# A nanobody against the Salibacterium ribonuclease P protein: design review

The target is the protein component of ribonuclease P from Salibacterium, possibly a single domain of it.

Target sequence: MKKAYRIKKNHEFSRIFEKGRSSANRQFVIYVMDNSRNDYYRTGLTVSRKMGNAVTRNRIKRLLREVLRDIDSQIEVGRDYIIIARKPVADMDYAQIKKSLKHVMNVAGVLRKRDNHK

Starting nanobody (VHH): QVQLQESGGGSVQAGGSLKLSCAASGRTSDIDAYGWFRQAPGQDREFVATIFLGDFTAYADSVKGRFTISRDNAKNTGYLQMNSLKPEDTAVYYCAASLLSTGRRYGSSLYWGQGTQVTVSS

The site spans a target helix carrying Phe13, Phe17 and Glu18, strands carrying Arg21, Ser22, Tyr31, Ile82 and Ile84, and a polar rim at Ser48, Lys50 and Arg86. Numbering runs sequentially along each chain, without an antibody scheme.

All structures and effects on binding here are computational predictions, and none is measured. Each step makes swaps in the template, the best binder so far, and they carry forward only where stated.

## CDR contacts with the helix and strands

Step 1 makes p.Ala33Leu and p.Gly103Ser. Binder Ala33 rests against target Phe17, and the Gly103 backbone hydrogen-bonds to target Arg21. The predicted verdict is strongly detrimental. The variant cannot be placed reliably on the target, so its contacts are unknown. Leucine may crowd the phenyl ring, though either swap could be responsible.

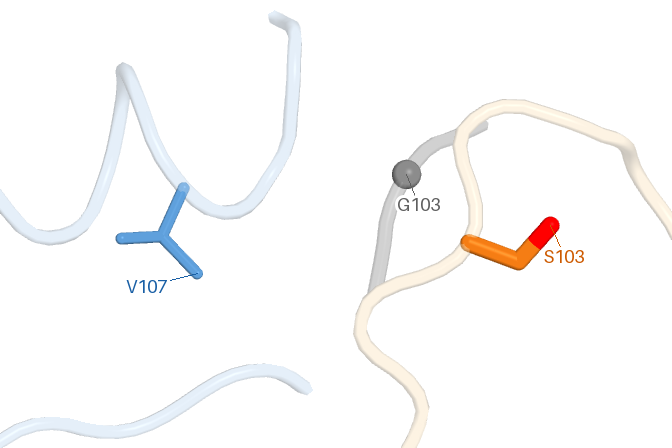
The p.Gly103Ser swap near target Val107, overlaid on the template's pose, with the new side chain orange, target residues blue and old side chains, where present, gray. Only one of the repeated predictions is pictured each time, with dashes for its possible hydrogen bonds; the text goes by what most predictions agree on, which may be fewer bonds.

Step 2 combines p.Phe52Trp, p.Asp55Val and p.Thr57Arg. Binder Phe52 touches target Ile16 and Tyr31, Asp55 forms a salt bridge with target Lys50, and Thr57 has no lasting partner. Once these swaps are made, the binder is predicted to hold far more loosely. No dependable arrangement emerges. An oversized indole and the missing negative charge are both plausible causes.

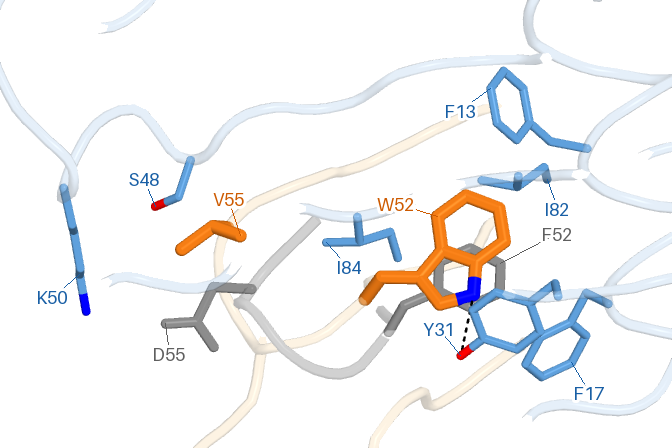
The p.Phe52Trp and p.Asp55Val swaps among target Phe13, Phe17, Tyr31 and Lys50.

Step 3 pairs p.Asp32Phe with p.Arg105Leu. Binder Asp32 hydrogen-bonds to target Ser22 and lies against target Tyr31, while the Arg105 backbone bonds to target Arg21. With this pair, the modelled complex seems much more loosely bound. Its geometry is uncertain, but phenylalanine cannot replace the aspartate's hydrogen bond and may not fit.

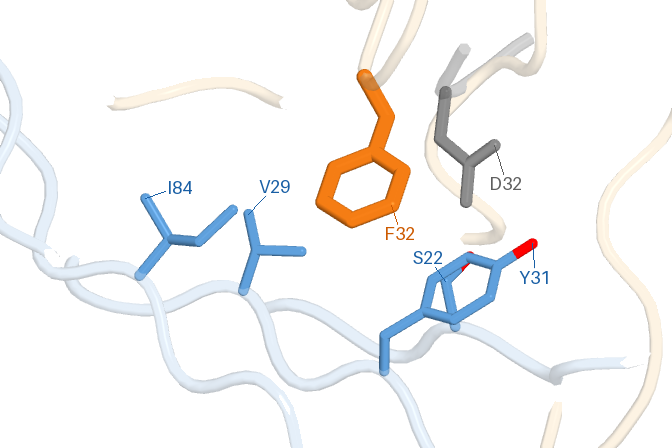
The p.Asp32Phe swap beside target Ser22, Val29, Tyr31 and Ile84.

Step 4 introduces p.Phe52Trp, p.Ala96Trp and p.Arg104Trp. Binder Phe52 meets target Ile16 and Tyr31, Ala96 meets target Phe17, and Arg104 contacts target Arg21 and Gly109. Computed binding shows a large loss relative to the template. The binder finds no convincing position, perhaps because the bulky rings hold the surfaces apart.

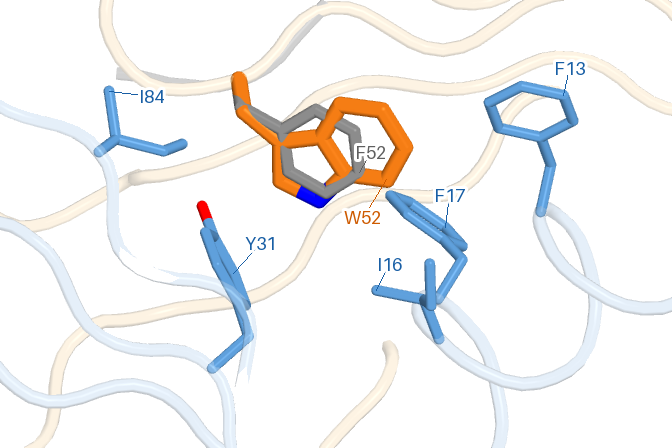
The p.Phe52Trp swap overlaid on the template's pose, with target Phe13, Ile16, Phe17 and Tyr31.

## CDR2 and its neighbours on the sheet

Step 5 makes p.Tyr34Leu and p.Phe56Leu. Binder Tyr34 grazes target Phe17, and Phe56 lies across target Thr46 and Ile84. The predicted verdict is inconsequential, and the template stays. Leu34 keeps the glancing contact, and Leu56 meets target Phe13 and Thr46, while some CDR3 contacts lapse. Position 56 apparently does not require an aromatic ring.

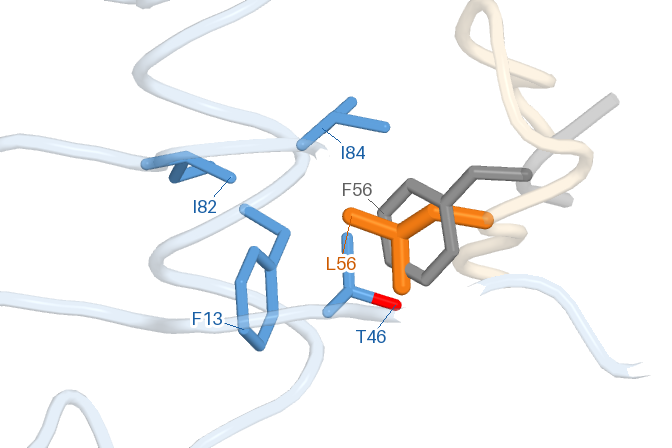
The p.Phe56Leu swap among target Phe13, Thr46, Ile82 and Ile84.

Step 6 combines p.Gly54Glu, p.Phe56Val and p.Ser98Lys. Binder Gly54 just reaches target Ser48, Phe56 covers target Thr46 and Ile84, and Ser98 in CDR3 touches target Phe17. Once these swaps are made, the binder is predicted to bind more tightly, and it becomes the template.

Glu54 forms a salt bridge with target Arg86, hydrogen-bonds to target Ser48 and leans on target Ile84. Val56 keeps the phenylalanine's partners. Lys98 lies along target Phe17 and Tyr31 and hydrogen-bonds to the target backbone at Phe17 and Gly20. An acid suits the basic rim, and lysine offers a nonpolar stem tipped with a donor for backbone carbonyls. Both probably help, though their shares cannot be separated.

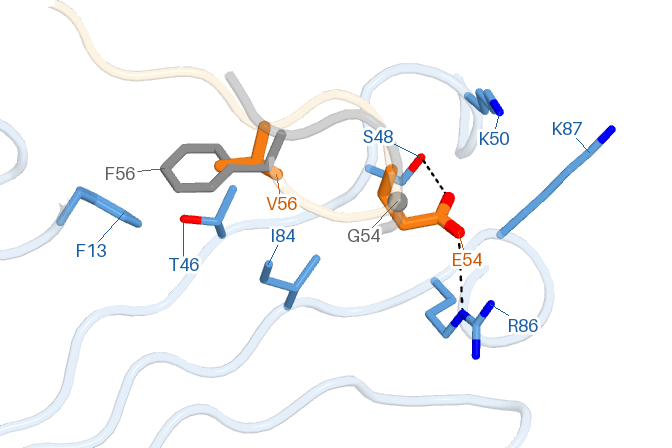
The p.Gly54Glu and p.Phe56Val swaps with target Thr46, Ser48, Ile84 and Arg86.

Step 7 pairs p.Asp32Ser with p.Ala58Asn. In this template, binder Asp32 hydrogen-bonds to target Ser22 and Tyr31, and Ala58 touches target Phe13. With this pair, the modelled complex seems more tightly bound, and both swaps join the template.

Ser32 keeps the bond to target Ser22 and gains a backbone bond with target Tyr31, while Asn58 still meets target Phe13. Binder Phe52 now reaches target Ile82, and the backbones of Leu53 and Leu99 bond to target Tyr31 and Ser22 respectively, although Arg104 releases target Arg21. The smaller serine may let the loops settle closer, but Asn58 could also contribute.

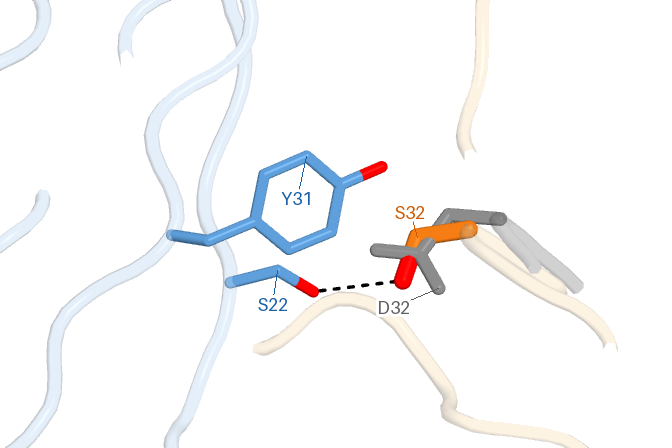
The p.Asp32Ser swap beside target Ser22 and Tyr31.

Step 8 introduces p.Tyr34Phe, p.Leu53His and p.Asp55Asn. Binder Tyr34 and Asp55 only brush target Phe17 and Lys50 respectively, while Leu53 touches target Val29 and bonds through its backbone to target Tyr31. Computed binding shows a loss relative to the template. Phe34 and His53 keep the same partners, and Asn55 has none that persists. Contacts explain little here, though a more polar residue against valine or less negative charge near lysine could matter.

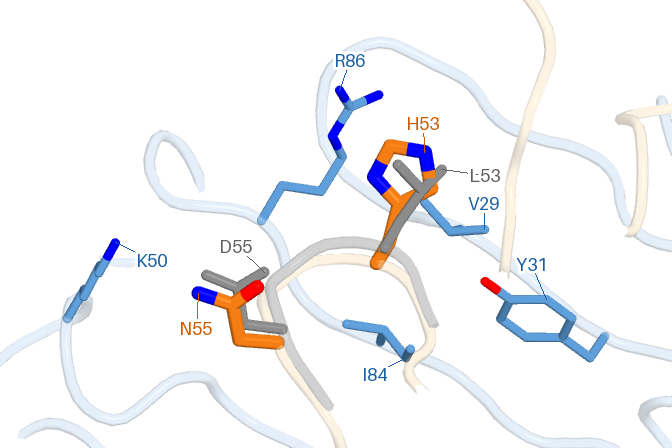
The p.Leu53His and p.Asp55Asn swaps with target Val29, Tyr31 and Lys50.

## Around target Phe17 and Tyr31

Step 9 makes p.Gly35Leu and p.Ser108Thr. Binder Gly35 skims target Phe17, and Ser108 has no regular target contact. The predicted verdict is detrimental. Neither new residue engages the target. Despite some gains elsewhere, binder Ser32 loses target Tyr31 and Ala33 loses target Phe17, suggesting that bulk at position 35 displaces CDR1.

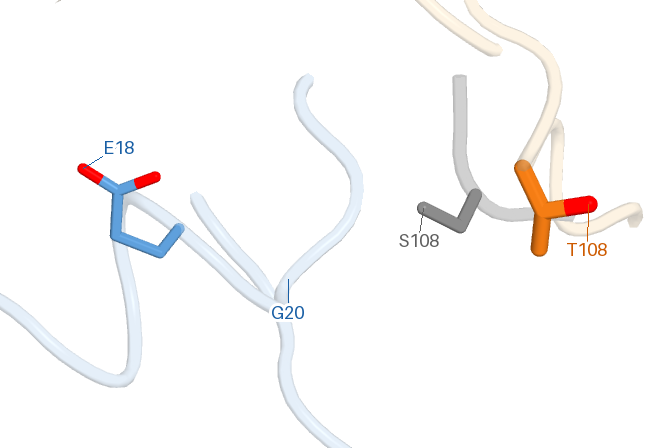
The p.Ser108Thr swap near target Glu18 and Gly20.

Step 10 combines p.Glu54Tyr, p.Ala96Tyr and p.Leu110Tyr. Binder Glu54 engages target Ser48, Ile84 and Arg86. Ala96 and Leu110 both touch target Phe17, and Leu110 also reaches target Glu18. Once the tyrosines are in, the binder is expected to bind far more loosely. No trustworthy placement results, plausibly because the salt bridge is gone and the helix is crowded.

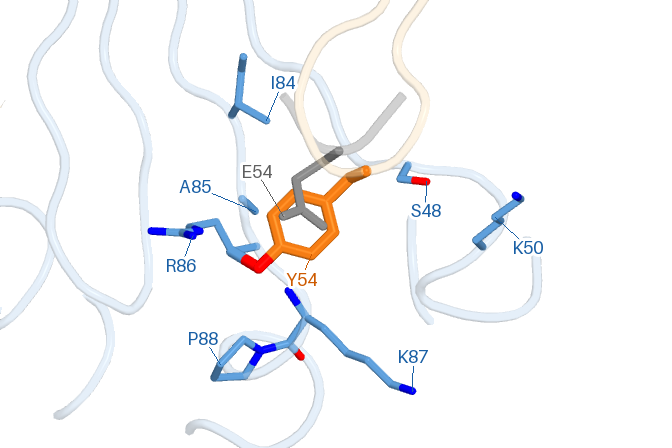
The p.Glu54Tyr swap among target Ser48, Lys50, Ile84 and Arg86.

Step 11 pairs p.Phe52Val with p.Leu99Phe. Binder Phe52 sits among target Phe13, Phe17, Tyr31, Ile82 and Ile84, and the Leu99 backbone bonds to target Ser22. With this pair, the modelled complex seems much more loosely bound. Phe99 preserves the backbone bond, but Val52 reaches only target Tyr31 and Ile84, and the bonds of binder Ser32 rearrange. Valine probably leaves this hydrophobic patch underfilled.

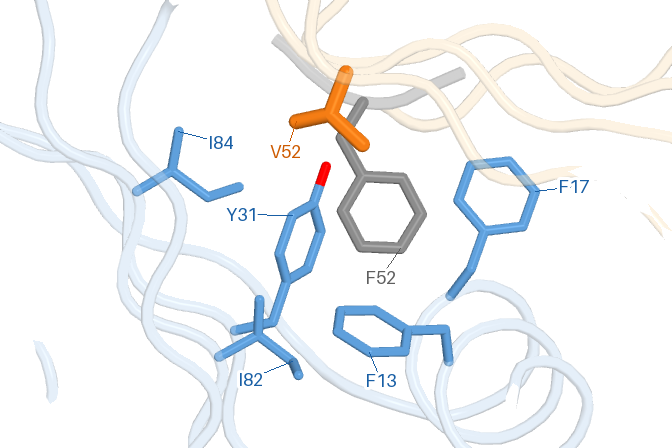
The p.Phe52Val swap among target Phe13, Phe17, Tyr31, Ile82 and Ile84.

Step 12 introduces p.Ala33Leu, p.Gly35Gln and p.Leu110Trp. All the old residues border target Phe17, Gly35 only faintly, and Leu110 also meets target Glu18. Computed binding falls far below the template's. The complex is too uncertain for contacts to be read, but enlarging several neighbours of the same ring may leave it no room.

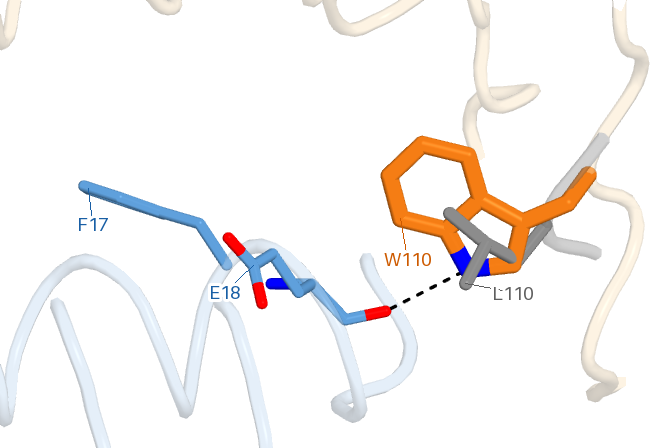
The p.Leu110Trp swap beside target Phe17 and Glu18.

## The basic rim, the Ser22 strand and the helix face

Step 13 makes p.Ser32Asp and p.Glu54Gly, restoring the starting residues. Binder Ser32 bonds to target Ser22 and Tyr31, and Glu54 to target Ser48 and Arg86. The predicted verdict is detrimental. Asp32 still bonds to both partners, but Gly54 offers only a backbone bond to target Arg49. Binder Phe52 loses target Ile82, and Leu53 loses its bond to target Tyr31. The missing salt bridge and a looser CDR2 likely share the blame.

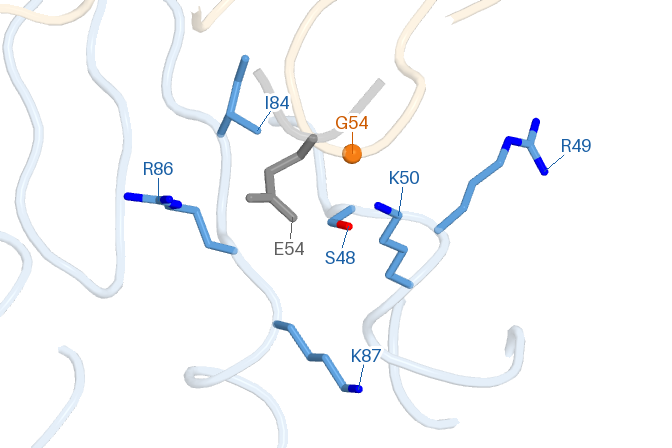
The p.Glu54Gly swap with target Ser48, Arg49, Ile84 and Arg86.

Step 14 combines p.Leu100Tyr, p.Ser101Asn and p.Tyr106Asp in CDR3. Binder Leu100 lies along target Ser22, Ser23 and Ala24, Ser101 hydrogen-bonds to both of those serines, and Tyr106 rests on target Arg21. Once these swaps are made, the binder is predicted to bind more loosely. Tyr100 loses target Ser22, Asn101 retains only the bond between backbones, and Asp106 disengages. The grip on this strand appears to depend on shape, since the new acid forms no salt bridge with the arginine.

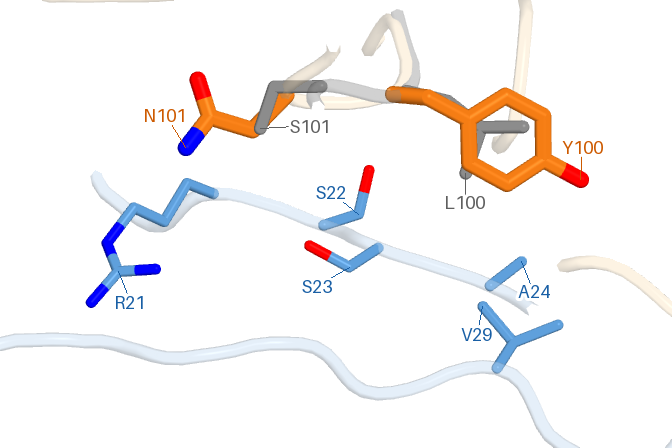
The p.Leu100Tyr and p.Ser101Asn swaps along target Arg21, Ser22, Ser23 and Ala24.

Step 15 introduces p.Tyr34Ser, p.Gly35Glu and p.Thr102Val. Binder Tyr34 and Gly35 graze target Phe17, and Thr102 grazes target Val107. With these swaps, the modelled complex seems far more loosely bound. Val102 keeps its light contact, Ser34 has none, and Glu35 lies close to target Glu18. The binder shifts, shedding CDR1 contacts with target Phe17 and Tyr31. Repulsion between the acids may compound the cost of a side chain at position 35.

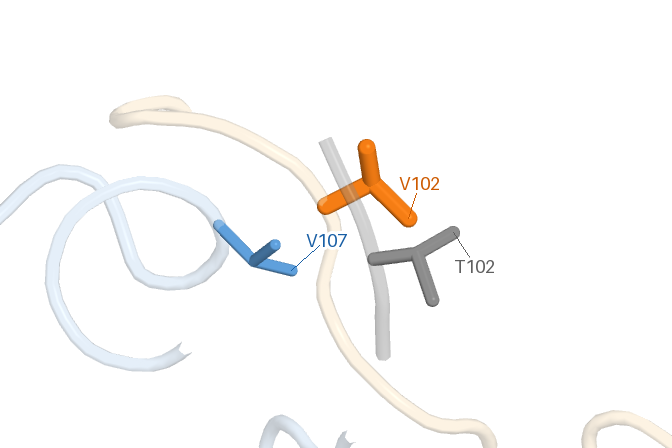
The p.Thr102Val swap beside target Val107.

Step 16 pairs p.Glu54Thr with p.Ser108Thr. Binder Glu54 holds target Ser48, Ile84 and Arg86, while Ser108 has no stable partner. Computed binding shows a large loss relative to the template. Thr54 merely brushes target Lys50, Thr108 stays unengaged, and CDR2 loosens as in step 13. A short, neutral residue that cannot pair with the arginine is the likelier cause.

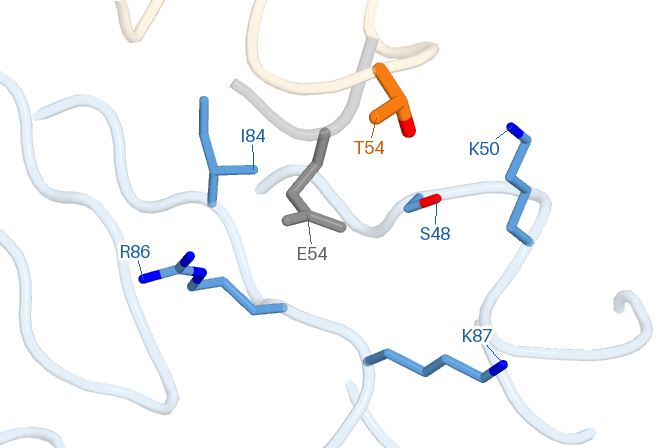
The p.Glu54Thr swap among target Ser48, Lys50, Ile84 and Arg86.

Step 17 makes p.Ser32Asp, p.Glu54Gly and p.Leu110Tyr. Binder Ser32 bonds to target Ser22 and Tyr31, Glu54 bonds to target Ser48 and Arg86, and Leu110 covers target Phe17 and Glu18. The predicted verdict is strongly detrimental. Asp32 bonds to the same partners, and Gly54 hardly reaches the rim. Tyr110 touches only target Phe17, and binder framework Arg45 loses its salt bridge to target Glu18. Only the tyrosine separates this variant from step 13, so it probably accounts for the steeper drop.

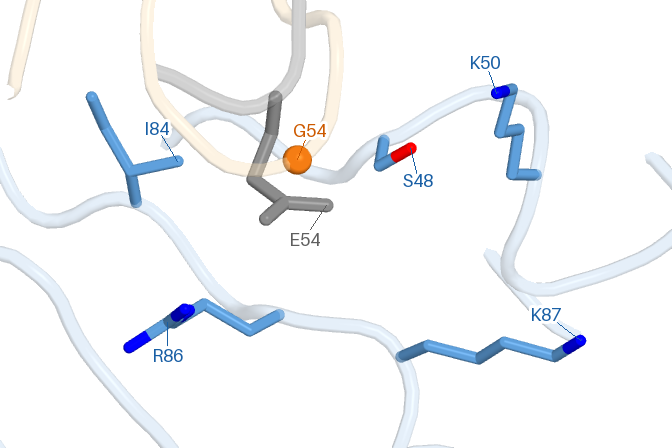
The p.Glu54Gly swap near target Ser48, Lys50, Ile84 and Arg86.

Step 18 combines p.Ala33Trp and p.Glu54Tyr. Binder Ala33 abuts target Phe17, and Glu54 engages target Ser48, Ile84 and Arg86. Once both rings are in, the binder is expected to bind much more loosely. It has no well-defined position, as with every variant that enlarges Ala33 or puts tyrosine at 54. Crowding and lost charge pairing are both possible.

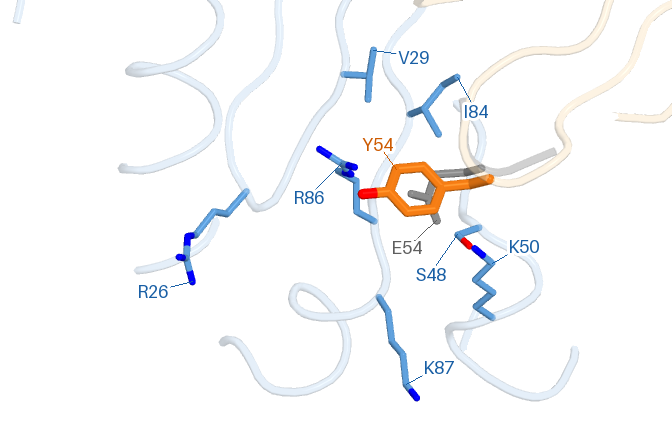
The p.Glu54Tyr swap overlaid on the template's pose, with target Ser48, Lys50, Ile84 and Arg86.

Step 19 pairs p.Ala96Met with p.Thr102Ile. Binder Ala96 sits against target Phe17, and Thr102 lightly contacts target Val107. With this pair, the modelled complex seems far more loosely bound. Ile102 remains marginal, Met96 makes no lasting contact, and binder Ser32 and Ala33 come away from target Tyr31 and Phe17 respectively. The longer methionine may disturb CDR1 much as the swaps at position 35 appear to.

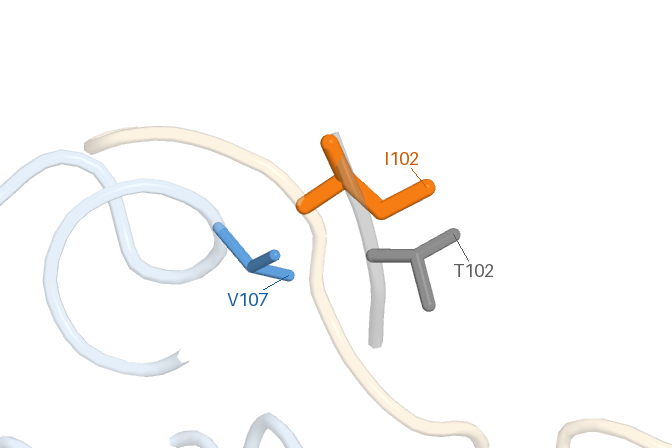
The p.Thr102Ile swap beside target Val107.

## The whole interface

The best design is the template from step 7, predicted to bind far better than the start. It carries p.Asp32Ser, p.Gly54Glu, p.Phe56Val, p.Ala58Asn and p.Ser98Lys, and its interface is modelled with moderate confidence.

Final sequence: QVQLQESGGGSVQAGGSLKLSCAASGRTSDISAYGWFRQAPGQDREFVATIFLEDVTNYADSVKGRFTISRDNAKNTGYLQMNSLKPEDTAVYYCAAKLLSTGRRYGSSLYWGQGTQVTVSS

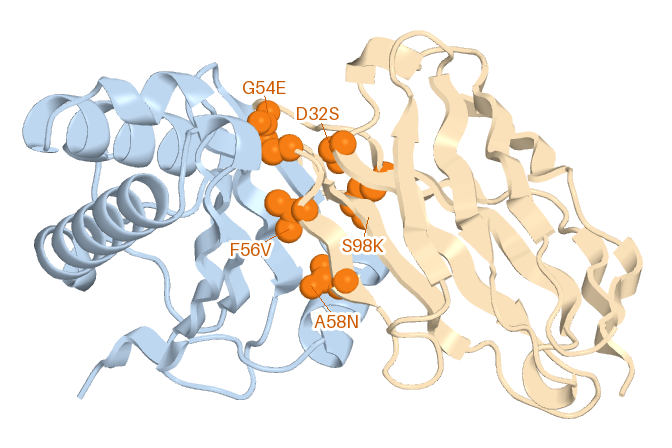
The final complex, with the target pale blue, the binder pale orange and side chains that differ from the start as orange spheres.

The predictions favor a closely fitted hydrophobic centre with polar anchors around it, although grouped swaps make each position's preference an inference. Binder Phe52 fills the patch between the target's helix and sheet, while position 56 can be a smaller aliphatic residue. Around target Phe17, they favor small binder residues at Ala33, Gly35 and Ala96, with Leu110 alongside and Lys98 reaching the target backbone.

At the edges, they favor binder Glu54 facing target Ser48 and Arg86, Ser32 between target Ser22 and Tyr31, and Arg45 paired with target Glu18. Binder Leu100, Ser101 and Tyr106 follow the target strand from Arg21 to Ala24. The changes to avoid, on these predictions, are added bulk around target Phe17, a larger or smaller residue at binder position 52, an acid near target Glu18, and removal of the acid that faces target Arg86.